# Fitting a helical minibinder to a DUF5069 surface

A surface that mixes greasy side chains with serines, glutamates and exposed backbone poses a chemical problem: a binder must cover the nonpolar parts without leaving polar groups cut off from both water and partners. This site, on a DUF5069 domain-containing protein from Pelagicoccus, presented that mixture to a 78-residue minibinder.

Target sequence: MNIRLPSEKLFGIYHLGRFIDKAHLKNQGKLSEEYLASFCSPKGLDGLFIDFFKLDQEEFLEAVANSSDTARDQEIVSWVLSKVSEEQIEEWNEFAFNLGRPGTPSRERFEQVLPVKYPNLPPDFPGTVFEAIEADEKN

Starting binder: MSEKRESLLKKADELEELLEEVKERLAKGEMSKEEIEEVKKDLKPDIGYYDENEKYLNPKEAKEFRRLVTRLFQLLSQ

Predicted starting complex, target first:
């Protein structure tokens, strides 16, 4: 299953490319059970993206479902840009990049989640959420 | 390198001119729904062009390009 990493930017926006890939697979009935169970969980990157930008989850899924196979990224980016500002994008990127980073407010909860979501990573994994996803999916 | 950067900077100048024109025409009520949708359609390739080539811009230039495109879509979607 090929989905982009959350650290890969689409039009300068972290996670959006991955979120599009997951939504597209979900709409086709091809998102694996593991990823489907966490899709748009309010404490995961999908749900945080939706909540941060005050987007409508069902509207996002519909936008992805109606997008063309050849221009999906541009169509979804244009939809996002109609609702958000460059300042919000910068704030999201800073927040998302640092999610789970030691010394930040999110670290304690991330440490609780690590052994459940990423059992193949060390329980004291020193990285961020982005880094955990990358490490987990490299294999 | 300078060719791709120069092309992006030229496009940014064009986007800035378009932004000022759109602001003026919207303020005067002079853009039809059809014209708005046509401009939005023409802007979509600029999203892809940015994604392919932003690495040739310094951070300030890249931010300005994104700001121009973002602002245009916000205005045209109201």
């Amino acid at each position: 299953m090929n989905i982009r990493l959350p650290s890969e930017k689409l039009f300068g926006i972290y996670h959006l490319g991955r979120f599009i890939d997951k939504a597209h697979l979900k709409n086709q009935g091809k998102l694996s059970e593991e990823y489907l169970a966490s899709f748009c969980s309010p404490k995961g990157l999908d749900g945080l993206f939706i909540d941060f930008f005050k987007l409508d989850q069902e509207e996002f899924l519909e936008a992805v479902a109606n997008s063309s196979d050849t221009a999906r990224d541009q169509e979804i980016v244009s939809w996002v840009l109609s609702k958000v500002s460059e300042e919000q994008i910068e704030e999201w990127n800073e927040f998302a990049f640092n999610l789970g980073r030691p010394g930040t407010p999110s670290r304690e909860r991330f440490e609780q989640v690590l052994p459940v979501k990423y059992p193949n990573l060390p329980p004291d994994f020193p990285g961020t959420v982005f880094e955990a996803i990358e490490a987990d999916e490299k294999n | 390198m300078s060719e791709k950067r120069e092309s992006l900077l030229k496009k940014a100048d064009e986007l800035e001119e378009l932004l000022e024109e759109v602001k003026e025409r919207l303020a005067k009520g002079e853009m039809s729904k059809e014209e708005i949708e046509e401009v939005k359609k023409d802007l979509k390739p600029d999203i892809g062009y940015y994604d392919e080539n932003e690495k040739y811009l310094n951070p300030k230039e890249a931010k300005e390009f994104r700001r121009l495109v973002t602002r245009l879509f916000q205005l045209l979607s109201q």

Every structure and every verdict on binding came from computational prediction, not measurement.

In the starting model, binder residues I47, Y50, R66 and V69 gathered around the target's loop residue F11, while binder D51 hydrogen-bonded to its backbone. Binder K44, T70 and F73 lay along the target stretch from S78 to S85, and binder K63 and R66 formed salt bridges with target E90 and E86, respectively.

Each mutant carried replacements in the binder and was compared with the baseline, the best design up to that point.

## 1. Positions 50 and 70

Replacing Y with W at position 50 and T with I at position 70 was predicted to impair binding. W50 added target G12 to its contacts, and I70 added target F11, E86 and I89, but binder I47 lost target Q74. Broader contact evidently did not ensure a better fit, and the starting design remained the baseline.

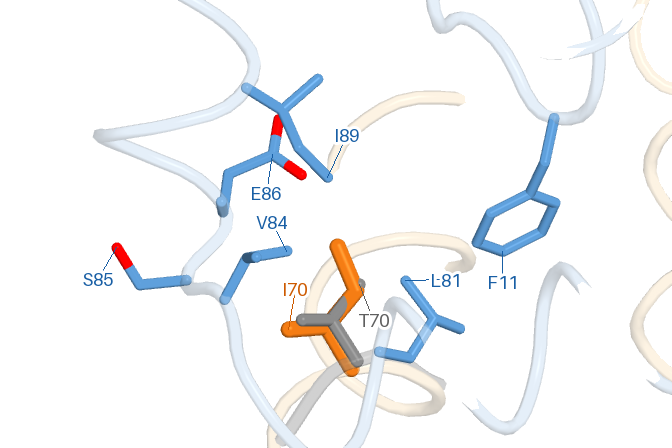
T to I at position 70, with the old side chain gray, the new one orange, and target residues including F11, L81 and I89 blue. In every panel, a dashed line is a polar contact in that particular model; the discussion ignores those that don't recur across predictions.

## 2. Position 50

Y to H at position 50 was predicted to be helpful, and this mutant became the baseline. The smaller ring still rested on target F11. Binder R66 gained contact with target G12 and binder S77 a hydrogen bond to target S82, although a hydrogen bond to target V84 disappeared. The benefit may have come from these adjustments elsewhere.

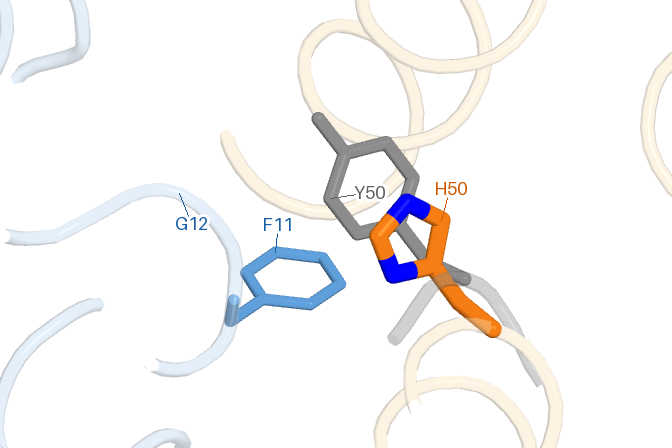
Y to H at position 50, beside target F11 and G12.

## 3. Positions 63 and 66

K to M at position 63 with R to A at position 66 was computed to be highly unfavorable. K63 had paired with target E90, and R66 had covered target F11 and G12. The mutant could not be placed reliably, plausibly because it lost both loop coverage and positive charge near the target's glutamates.

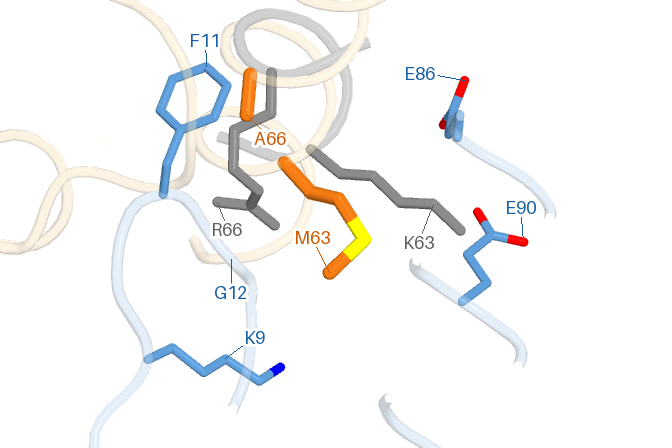
K to M at position 63 and R to A at position 66, overlaid on the earlier pose near target F11, E86 and E90.

## 4. Positions 51 and 77

D to Y at position 51 and S to K at position 77 were together predicted to be very harmful. Y51 leaned on target L10 instead of hydrogen-bonding to the target F11 backbone. K77 reached target K83 but lost serine's hydrogen bond to target S82. Either exchange of a polar bond for bulk could have been costly.

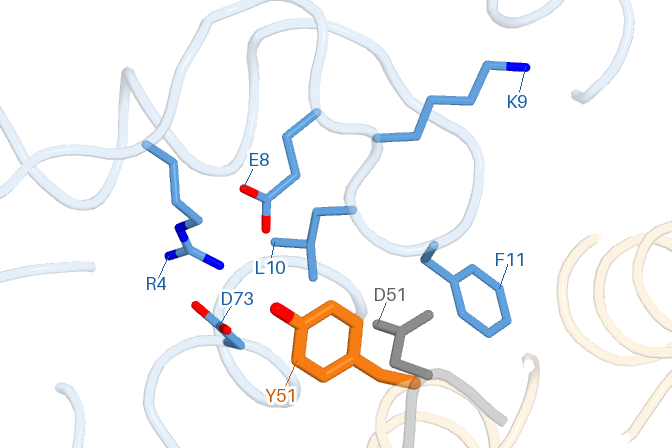
D to Y at position 51, near target L10 and F11.

## 5. Positions 44 and 73

K to I at position 44 with F to I at position 73 was predicted to improve binding, and both replacements were carried forward. Where K44 had touched target S78, I44 lay against target Q74 and E75, whose side chains offer nonpolar carbons beneath their polar tips. I73 kept target S78 and L81 and added S82. Compact, branched side chains may have suited this helix, though neither replacement was tested alone.

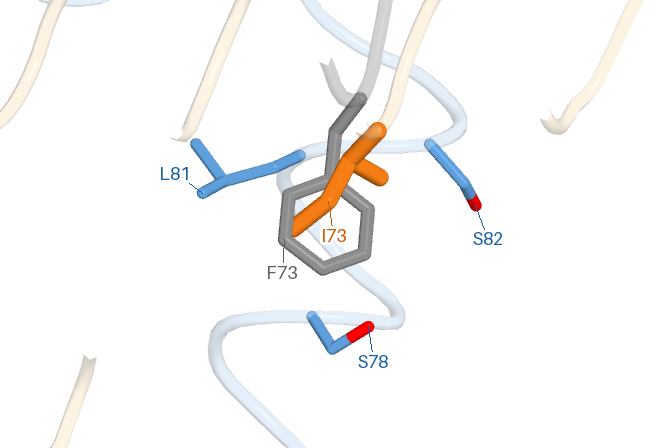
F to I at position 73, with target S78, L81 and S82.

## 6. Positions 51 and 70

D to E at position 51 plus T to K at position 70 was predicted to be harmless, leaving the baseline in place. The longer E51 preserved the hydrogen bond to target F11. K70 kept target L81 and extended to E86 and I89, while binder R67 lost target E86. Gains and losses may have cancelled.

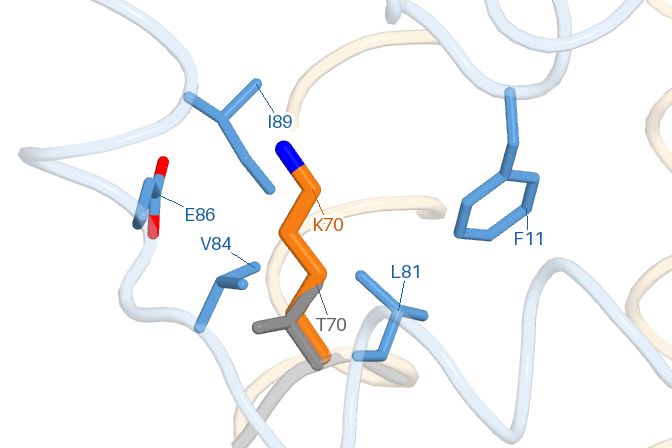
T to K at position 70, near target L81, E86 and I89.

## 7. Positions 67 and 73

R to A at position 67 with I to T at position 73 was computed to be roughly neutral and was not kept. A67 scarcely reached target E86, but binder R71 formed a salt bridge there, perhaps compensating. Likewise, T73 let go of target S78 as binder I44 picked it up.

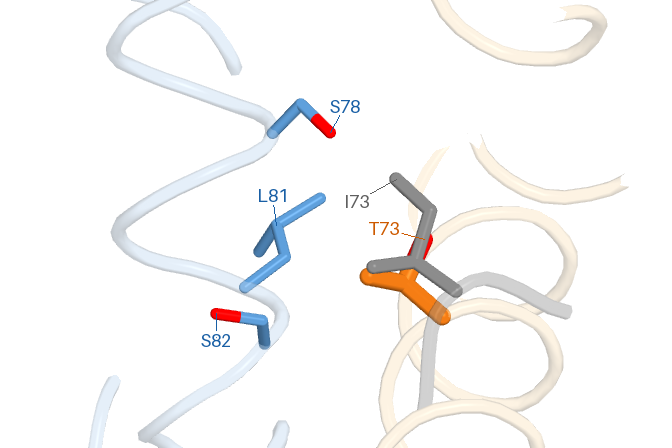
I to T at position 73, beside target S78, L81 and S82.

## 8. Positions 47 and 73

I to L at position 47, combined with I to T at position 73, was predicted to impair binding severely. Both positions kept their partners, although binder R66 lost target G12 and binder R67 lost target E86. Because T73 had been tolerated in mutant 7, suspicion fell on L47. Leucine branches one carbon farther out than isoleucine, which may have fitted poorly between target F11 and V77.

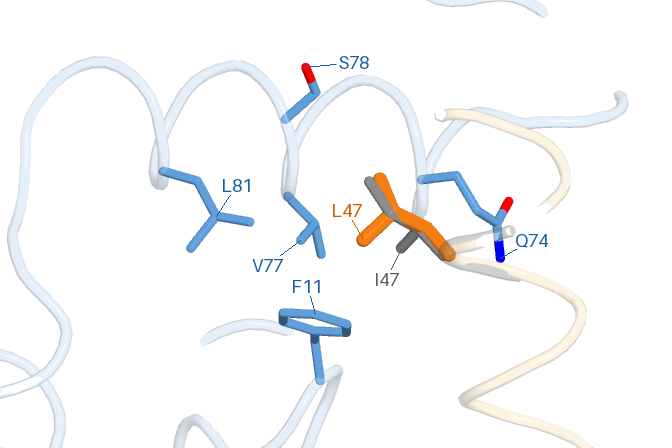
I to L at position 47, among target F11, Q74, V77 and S78.

## 9. Positions 51 and 63

D to S at position 51 with K to N at position 63 was computed to be unfavorable. S51 only grazed the target loop, losing the backbone hydrogen bond, and the short, neutral N63 could not replace the salt bridge to target E90. This mutant alone could not separate the two losses.

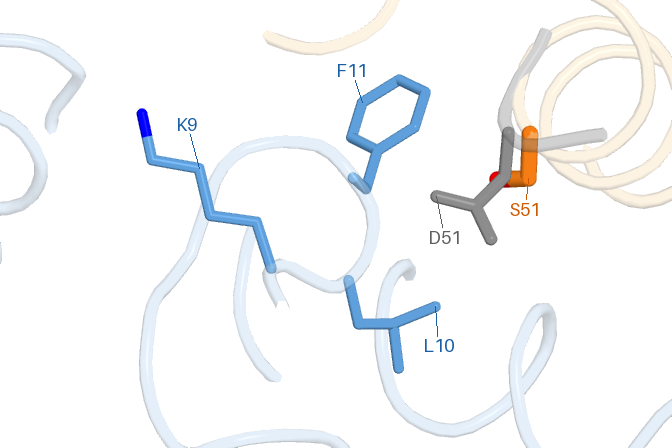
D to S at position 51, near target K9, L10 and F11.

## 10. Positions 44 and 47

The mutant with I to Y at position 44 and I to W at position 47 was computed to be strongly unfavorable. No dependable binding arrangement emerged. I47 had nestled among target F11, Q74, V77 and S78, with I44 alongside, so two large rings probably exceeded the available room.

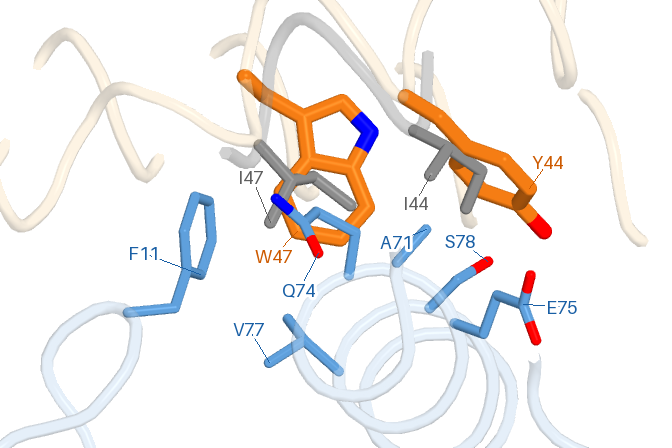
I to Y at position 44 and I to W at position 47, with target F11, Q74, E75 and V77.

## 11. Positions 48 and 69

G to T at position 48 together with V to S at position 69 was predicted to be very harmful. T48 pressed on target Q74, which glycine had hardly met, while binder I44 lost target E75 and binder I47 lost target S78. S69 still touched target F11 but offered less nonpolar surface. Crowding at 48, polarity at 69, or both may have been responsible.

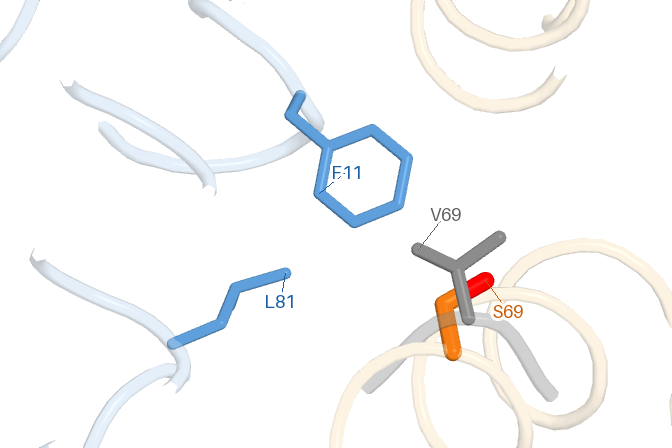
V to S at position 69, beside target F11 and L81.

## 12. Position 66

On its own, R to T at position 66 was predicted to impair binding greatly. Threonine retained target F11 but no longer reached G12. This single replacement isolated the value of arginine, probably its length, its charge near target E86, or both.

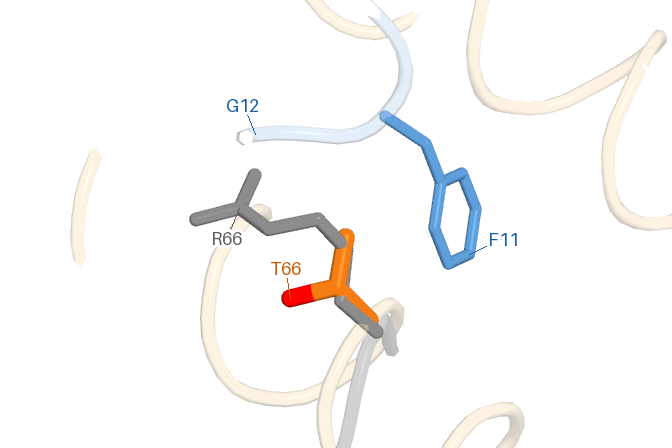
R to T at position 66, with target F11 and G12.

## 13. Positions 44 and 63

I to D at position 44 plus K to N at position 63 was computed to be highly unfavorable. D44 made a backbone hydrogen bond with target Q74 but left target E75, and N63 lost the salt bridge to target E90. New polar bonds elsewhere did not compensate. Making the binder more negative likely suited this acidic surface poorly.

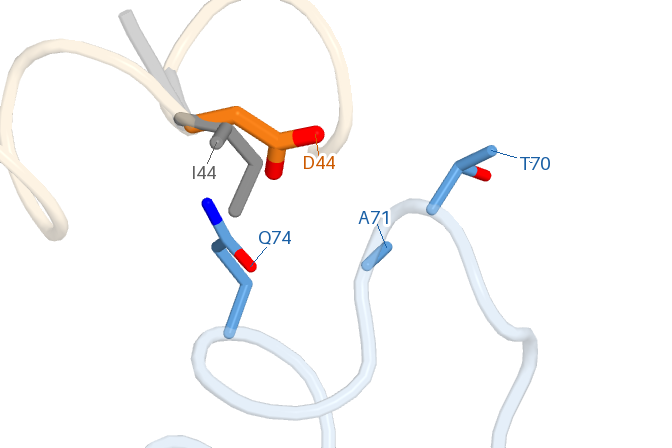
I to D at position 44, near target A71 and Q74, with the old binder overlaid on the new pose.

## 14. Position 44

I to V at position 44 was predicted to be harmless but no advance, so the baseline kept isoleucine. Valine touched the same target residues, Q74 and E75, suggesting that a smaller branched hydrocarbon was sufficient.

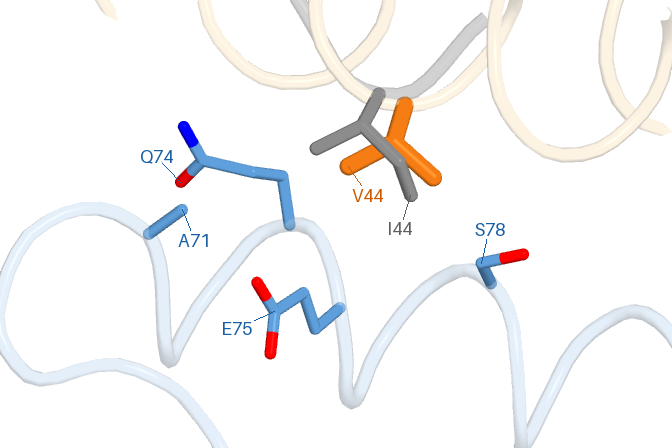
I to V at position 44, beside target Q74 and E75.

## 15. Positions 66 and 67

R to L at position 66 with R to K at position 67 was predicted to be severely harmful. L66 still met target F11 and G12, and K67 still met target E86, so the contacts did not explain the result. Since position 67 had tolerated alanine, the loss of arginine's charged tip at 66 was the likelier cause.

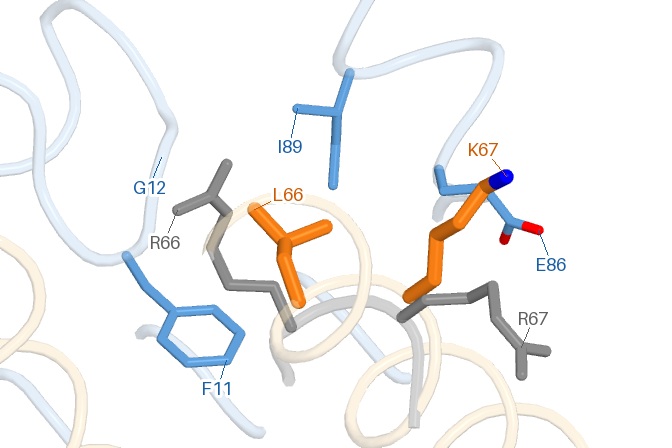
R to L at position 66 and R to K at position 67, with target F11, G12 and E86.

## 16. Position 47

I to R at position 47 was predicted to impair binding sharply. The binder shifted, and arginine abandoned isoleucine's partners to form a salt bridge with target E8, close to the like charge of target R4. Binder D51 also lost its hydrogen bond to target F11. An ion pair was apparently a poor substitute for snug nonpolar packing.

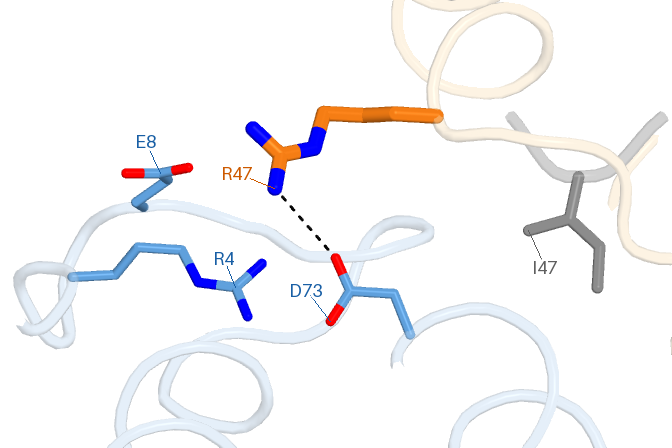
I to R at position 47, near target R4, E8 and D73, with the old binder overlaid on the new pose.

## 17. Positions 69 and 73

V to L at position 69 and I to K at position 73 were jointly computed to be very unfavorable. The mutant's placement was too uncertain to read contacts from. Leucine might have crowded target F11, which valine had touched, or lysine might have brought charge against target L81.

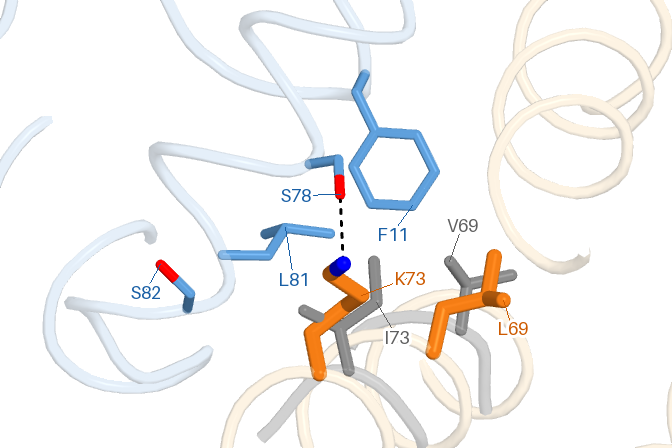
V to L at position 69 and I to K at position 73, with target F11, S78, L81 and S82.

## 18. Positions 47 and 66

I to N at position 47 with R to W at position 66 was predicted to be very harmful. No trustworthy complex was obtained. Both original residues had flanked target F11, and making the nonpolar one polar while removing the other's charge probably disturbed that arrangement.

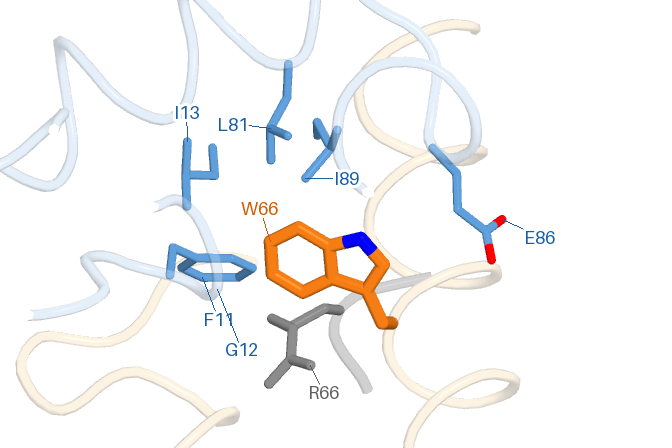
R to W at position 66, near target F11, G12 and E86.

## 19. Positions 50 and 51

H to Y at position 50 with D to N at position 51 was computed to be favorable, and this mutant became the baseline. Y50 lay on target F11 as histidine had, while N51 gave up the backbone hydrogen bond and only brushed target L10, F11, D73 and Q74. These contacts did not explain the gain. Tyrosine had fared worse than histidine in the comparison of mutant 2, so removing negative charge near target D73 may have helped, but N51 was never tested alone.

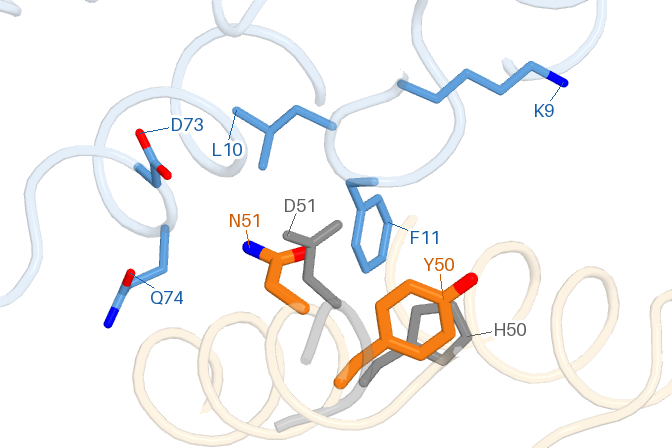
H to Y at position 50 and D to N at position 51, with target L10, F11, D73 and Q74.

## What this target wants from a binder

Mutant 19 was the best design overall, predicted to bind far better than the start. It carried I44, N51 and I73, with position 50 back at tyrosine.

Final binder: MSEKRESLLKKADELEELLEEVKERLAKGEMSKEEIEEVKKDLIPDIGYYNENEKYLNPKEAKEFRRLVTRLIQLLSQ

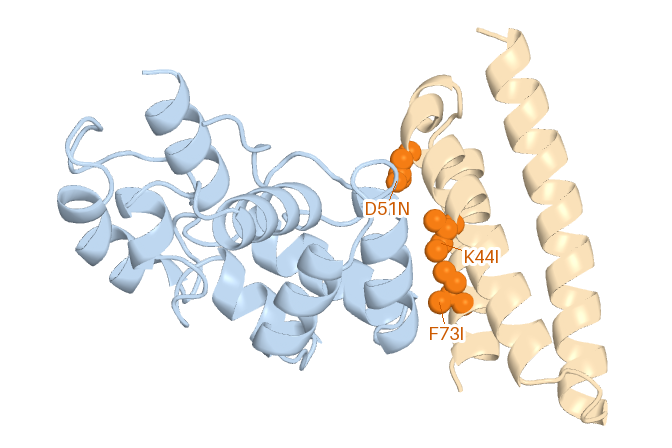
The final complex, with the target pale blue, the binder pale orange, and side chains that differ from the start as orange spheres.

The predictions favored surrounding target F11 with isoleucine at binder position 47, arginine at 66, valine at 69, and tyrosine or histidine at 50. Evidence was firmest for I47 and R66, where every mutant, including the single replacements, was computed to be far worse.

Along the target helix, the predictions favored compact branched side chains: isoleucine or valine at 44, and isoleucine at 73, where threonine could be tolerated. Lysine at 63, opposite target E90, appeared worth keeping, although it was only changed alongside other residues. Position 51 accepted aspartate, glutamate or asparagine, and its hydrogen bond was dispensable.

The predictions argued against reshaping position 47, removing positive charge at 63 or 66, and, less certainly, placing large rings or new charges at 44 or charge at 73. Extra contacts alone were no guide to better predicted binding.